# Fitting a minibinder to a bacterial acetyltransferase

The starting design is a 70-residue helical minibinder that lies against a bacterial acetyltransferase.

Target: MQVFIKEFNELSLDELYDILSLRNEVFIVEQNCAYEDCDGKDKFCYHVYYKEGKEIIAYARILKKGLSYEEVSIGRVIIKKPYRRKRLAFELMKNAIEFIQVSLKEDSIRLSSQVYAKGLYESLGFKEVSDEYLEDNIPHIEMIYNTKI

Starting binder: QDEKLNELKLMMDLFDLDDEEDIKIFVKSAKELGYDEDEVIDVVRDELEEGELTEEELERIIKLVKKYLN

Predicted starting complex, target first:
Amino acid sequence: MQVFIKEFNELSLDELYDILSLRNEVFIVEQNCAYEDCDGKDKFCYHVYYKEGKEIIAYARILKKGLSYEEVSIGRVIIKKPYRRKRLAFELMKNAIEFIQVSLKEDSIRLSSQVYAKGLYESLGFKEVSDEYLEDNIPHIEMIYNTKI
Amino acid sequence: QDEKLNELKLMMDLFDLDDEEDIKIFVKSAKELGYDEDEVIDVVRDELEEGELTEEELERIIKLVKKYLN
């Protein structure tokens, strides 16, 4: 299993297609949710993904400061179905956080989490900072990670 | 009802239930969301029985789930 972090312009056409295909498979088809997944932000993100051979099996995007929040953000966290229940979401997030801290030299990360995933982000050191709210009719909560605790 | 249990299934997908710390986090999260003990145990058993686990592995996981539900 190999880890990649690329800016949008560093992605090959095949990689971009595979990323968007995986997001469509999981967020729209599997979760049965009509959702505008391509939201215009992907061009301004770092794309974090794992490969097994040529297959992309896990993915997240890192949103630069000012794109969704004043802080750097992480979203679109996906583990492909056969690879779930193996701590890959935890490992993917740790790699993303490390990149933000070490390569981007940013101290704060803010994200919008589906409520069911709150426990995972808490285990990574995120803390909730909002009440629950609906985003595309799904319960969410804002969470923040700070390195300078 | 099926929609309620789908949330627990999604939560399970985030964790490695061979790992005791992940079981603890999963159970804590389920309790915070208002699931009762029977709901948690039933979903965990149903989802893992269809997998590749032996009966001994499944029983170990269920025992730990019960431990952290209390």

The binder's first helix rests E7, L10, M11 and L14 against target Y116, while L14 and F15 reach target L120. Binder M12, D13, D16, D19, D22 and E47 meet a positively charged target loop, R84 to R87. Binder D13 forms salt bridges with R84 and R85 and a backbone hydrogen bond with R85.

All structures and outcomes here are computed, and none has been tested by experiment. Each mutant is compared with the working design, the best so far. Mutations are always in the binder.

## 1. Positions 12 and 13

What follows from M to D at position 12 with D to S at position 13?

Result: The mutant scores below the starting design and cannot be placed reliably. These first-helix mutations remove both the methionine against target R85 and the charge that pairs with R84 and R85. Either loss could be responsible.

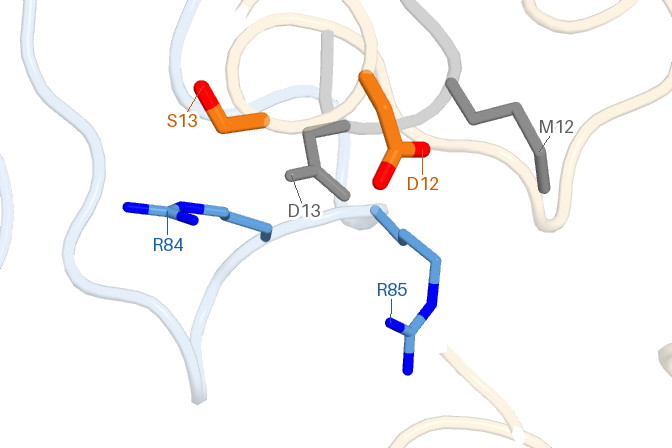
M to D at position 12 and D to S at position 13 near target R84 and R85, with old side chains gray, new ones orange and target residues blue. These views use one predicted model apiece and draw its polar contacts as dashes; only those that persist from model to model count as bonds in the text.

## 2. Position 10

How does the first helix take L to P at position 10?

Result: The predicted effect is negative, and the pose becomes uncertain. Leucine lies against target Y116. Proline lacks a backbone amide hydrogen and probably distorts the helix there.

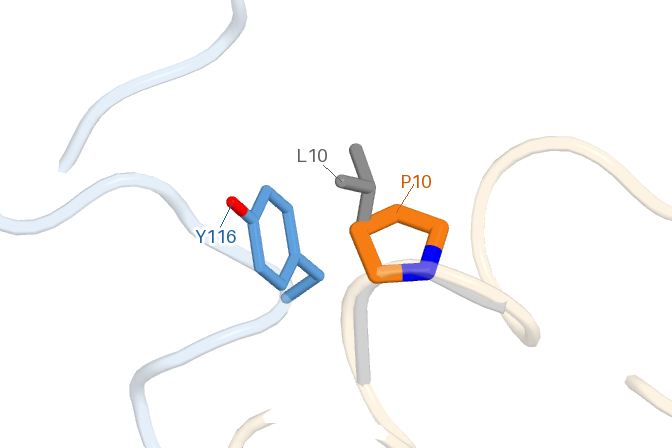
L to P at position 10, beside target Y116.

## 3. Positions 12 and 32

What about M to I at position 12 with E to L at position 32?

Result: The pair scores below the working design, with no dependable pose. Removing the second helix's E32 should ease repulsion from target E122, but isoleucine, branched near the backbone, may fit poorly against R85. The two effects cannot be separated.

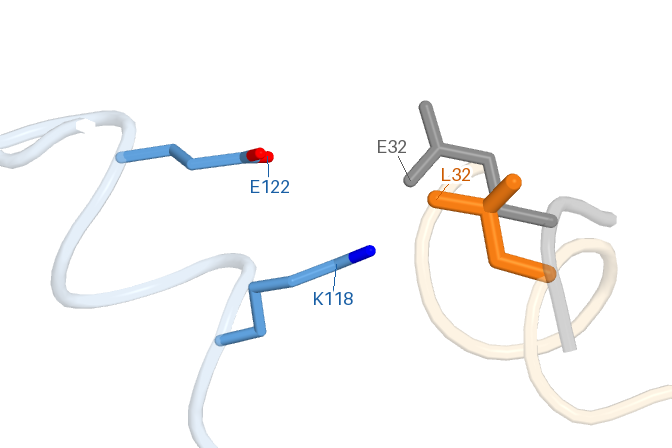
E to L at position 32, near target K118 and E122.

## 4. Position 9

What does a charge reversal, K to D at position 9, do?

Result: Its predicted effect is negative, leaving the placement in doubt. The lysine only grazes target R85, so contacts explain little. Aspartate's weak tendency to form helices may matter.

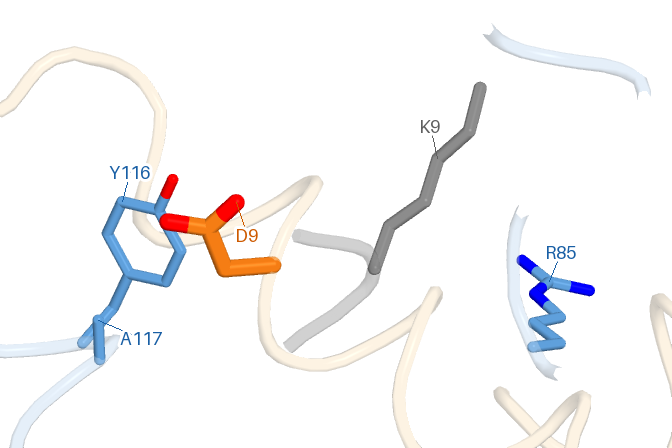
K to D at position 9, laid onto the earlier design's pose, with target R85, Y116 and A117.

## 5. Position 53

Does L to M at position 53 make a difference?

Result: The mutant scores about level and is not kept. Neither side chain at this loop position makes lasting contact with the target.

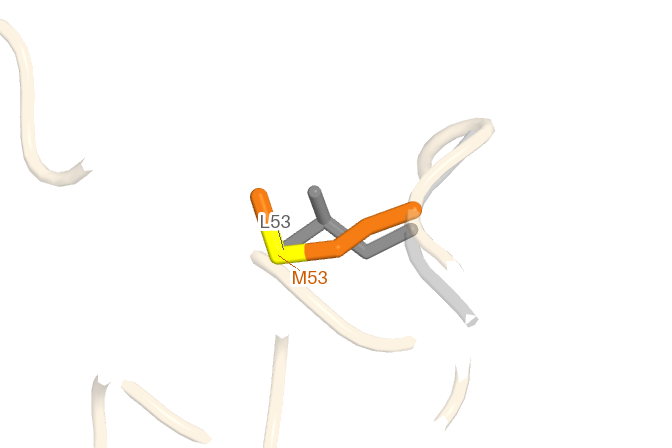
L to M at position 53, with no target residue close enough to draw.

## 6. Position 11

How does M to L at position 11 fare?

Result: It scores above the starting design and becomes the working design. Leucine keeps methionine's contact with target Y116, and binder L33 now reaches that ring too. The less flexible side chain may help organize a hydrophobic cluster around it.

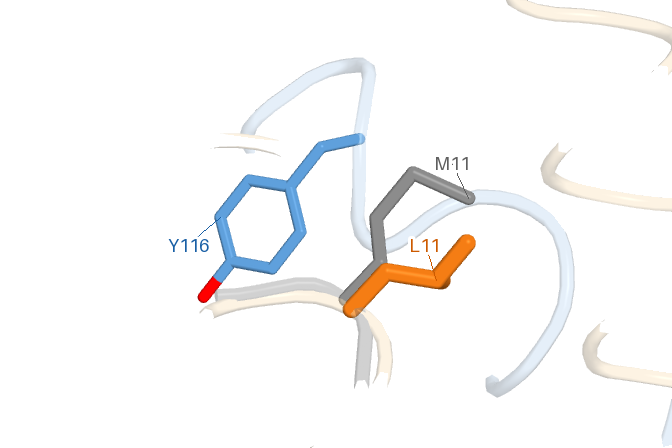
M to L at position 11, beside target Y116.

## 7. Positions 7 and 48

What happens with E to F at position 7 and L to F at position 48?

Result: The predicted effect is strongly negative, and no reliable pose emerges. E7 lies against target Y116, while L48, in the third helix, brushes R85. Either new ring might crowd the interface or disturb the fold.

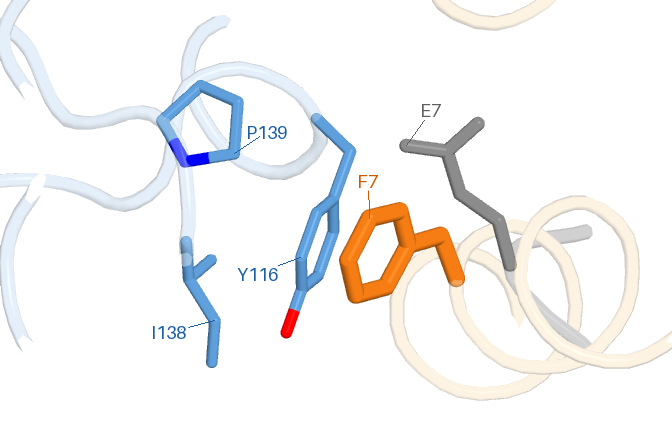
E to F at position 7, with target Y116, I138 and P139.

## 8. Position 12

What comes of M to L at position 12?

Result: The predicted effect is positive, and the leucine stays. It still lies against target R85, which gains a contact from binder D16 and a hydrogen bond to its backbone from E47. Binder K28 also pairs with target E122. Leucine favors helices more than the aspartate and isoleucine tried here, and may support the arginine's hydrocarbon stem well.

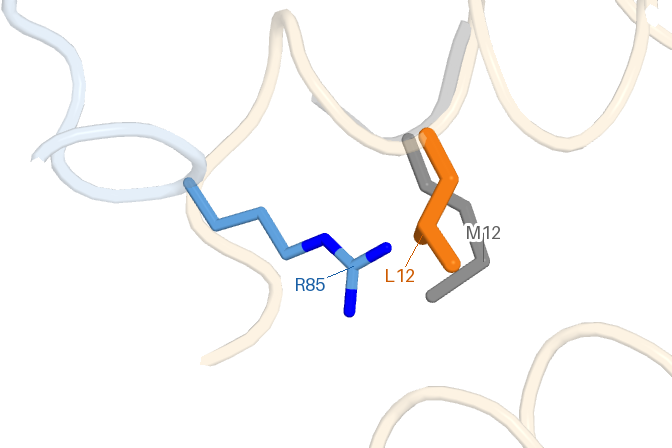
M to L at position 12, beside target R85.

## 9. Positions 7 and 15

Where do E to D at position 7 and F to H at position 15 lead?

Result: This mutant scores far below the working design. D7 makes fuller contact with target Y116, but H15 gives up phenylalanine's contact with L120 and only skims R85 and K86. Binder I25 loses target G119, and the K28 salt bridge disappears. A polar ring at a hydrophobic patch is a plausible cause, though neither mutation is tested alone.

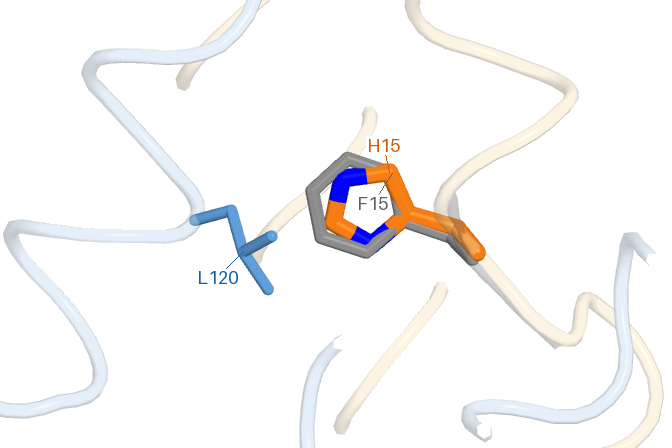
F to H at position 15, near target L120.

## 10. Positions 6 and 10

How do N to K at position 6 and L to M at position 10 compare with the working design?

Result: They score above it, and both carry forward. Where asparagine had no steady partner, K6 hydrogen-bonds to the backbone of target Q31. M10 keeps Y116 and also reaches Q31. This wider footprint may outweigh the loss of the K28 salt bridge and binder D13's new proximity to the like-charged target E30.

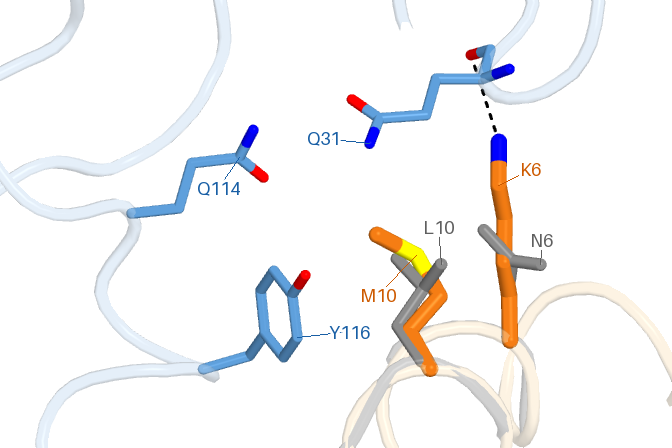
N to K at position 6 and L to M at position 10, with target Q31, Q114 and Y116.

## 11. Positions 1 and 18

What is the effect of Q to S at position 1 with D to R at position 18?

Result: The predicted effect is positive, so both are kept. Neither loop position touches the target consistently, before or after. Binder E52 gains a salt bridge with target K86, but the contacts offer no direct explanation.

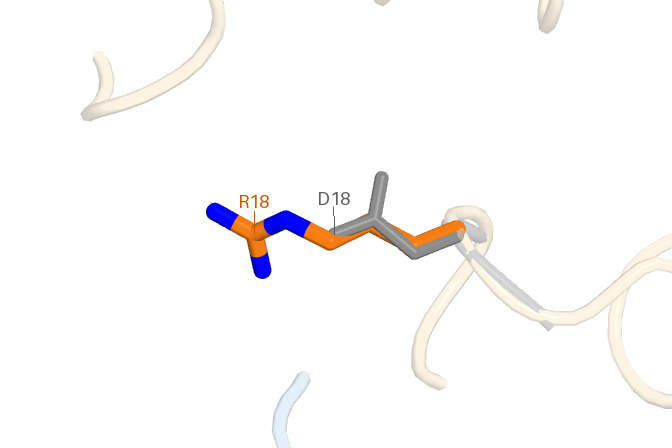
D to R at position 18, with no target residue close enough to draw.

## 12. Position 47

How does the third helix respond to E to M at position 47?

Result: The predicted effect is roughly neutral, and glutamate stays. Methionine gives up the salt bridge and hydrogen bond to target R85, and binder L48 loses its contact there. Binder E52 switches from K86 to R85, perhaps compensating.

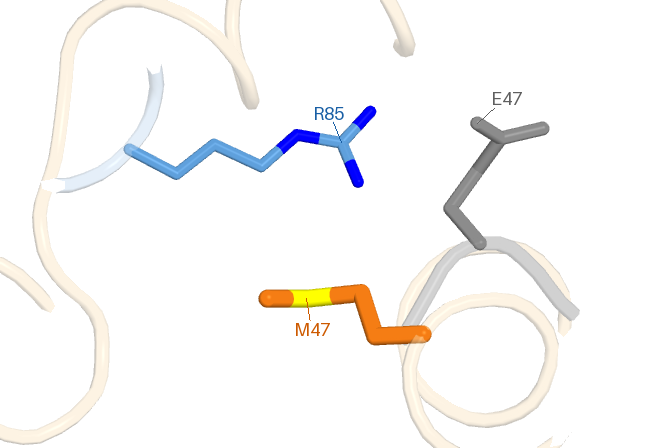
E to M at position 47, near target R85.

## 13. Positions 16 and 48

What do D to E at position 16 and L to E at position 48 bring?

Result: The mutant scores below the working design. D16 touches target R85, K86 and R87, whereas the longer E16 retains only R87. Position 48 also loses R85, although binder E47 gains contact there. Fit to this loop seems to matter more than added negative charge.

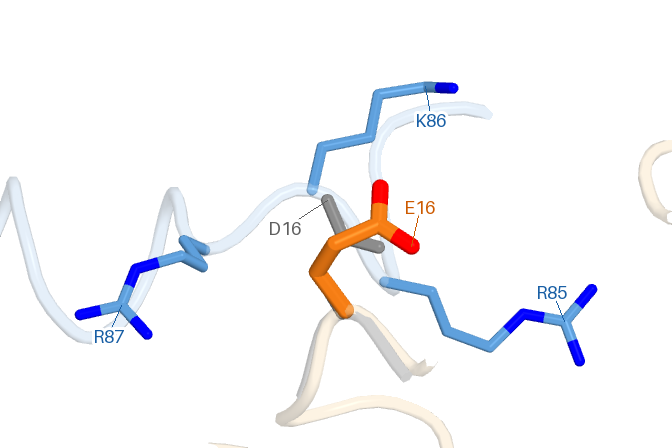
D to E at position 16, with target R85, K86 and R87.

## 14. Positions 7 and 19

What about E to T at position 7 with D to N at position 19?

Result: The predicted effect is positive, and both join the working design. T7 has only light contact with target Y116, while N19 settles against R87 more fully than aspartate did. Binder E47 gains contact with R85 but loses its hydrogen bond, and the L48 contact and E52 salt bridge go. These mixed changes leave the cause unclear.

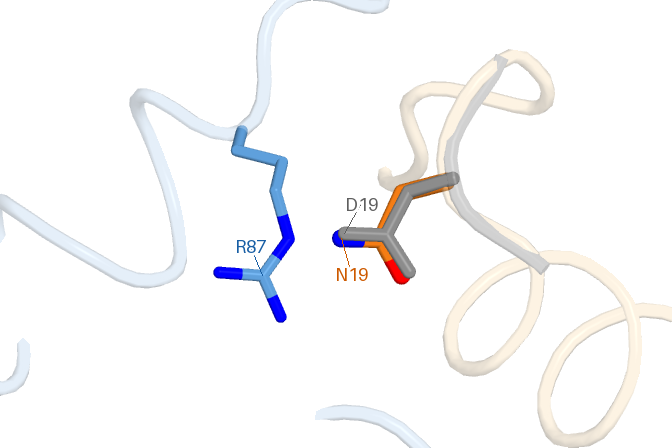
D to N at position 19, beside target R87.

## 15. Position 47

What does E to Q at position 47 change?

Result: The mutant scores much the same and is set aside. Hydrogen bonds to target R85, including its backbone, replace the salt bridge, and binder L48 regains contact. As with methionine, the charge here appears dispensable.

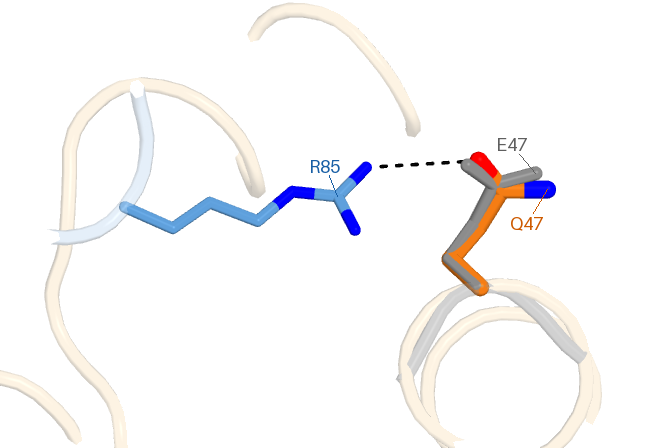
E to Q at position 47, beside target R85.

## 16. Positions 50 and 51

How do E to K at position 50 and G to D at position 51 fare?

Result: The predicted effect is about neutral, so neither is kept. Position 50, in the third helix, still has no steady partner, while D51 in the following loop bridges to target R85. Binder E47 and L48 rearrange around R85, and N19 loses R87, possibly offsetting the gain.

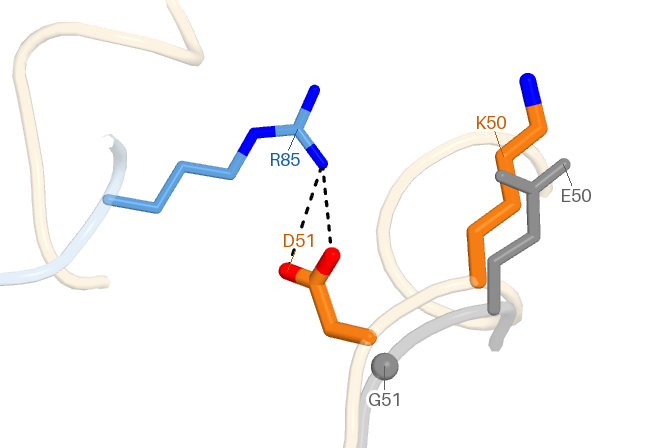
E to K at position 50 and G to D at position 51, near target R85.

## What the target asks for

The best design is mutant 14, which scores far above the start and has a confidently predicted interface.

Final binder: SDEKLKTLKMLLDLFDLRNEEDIKIFVKSAKELGYDEDEVIDVVRDELEEGELTEEELERIIKLVKKYLN

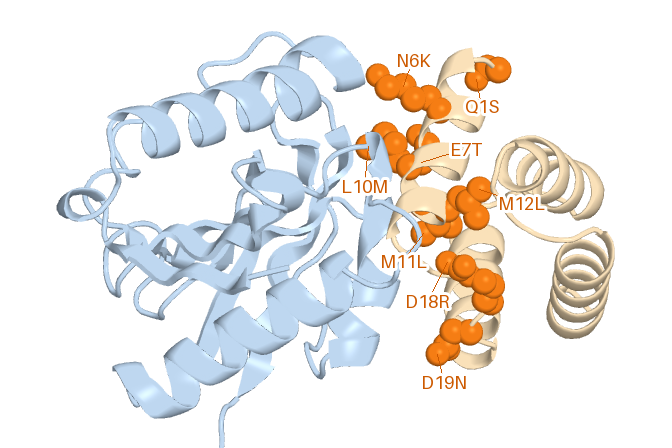
The final complex, with the target pale blue, the binder pale orange and side chains that differ from the start as orange spheres.

The predictions favor hydrophobic side chains around target Y116, A117 and L120, supplied by binder M10, L11, L14, F15 and L33. K6 and M10, introduced together, extend this surface to target Q31.

Along the target's R84 to R87 loop, they favor leucine at binder position 12, with the acidic D13, D16 and D22 retained and a polar N19 beside R87. Position 47 tolerates glutamate, glutamine or methionine, and an extra salt bridge to R85 brings no automatic gain.

They argue against proline at position 10 and aspartate at position 9. More tentatively, since these mutations come in pairs, they discourage removing the charge at 13, placing histidine at 15, lengthening the side chain at 16, or adding aromatic bulk at 7 and 48.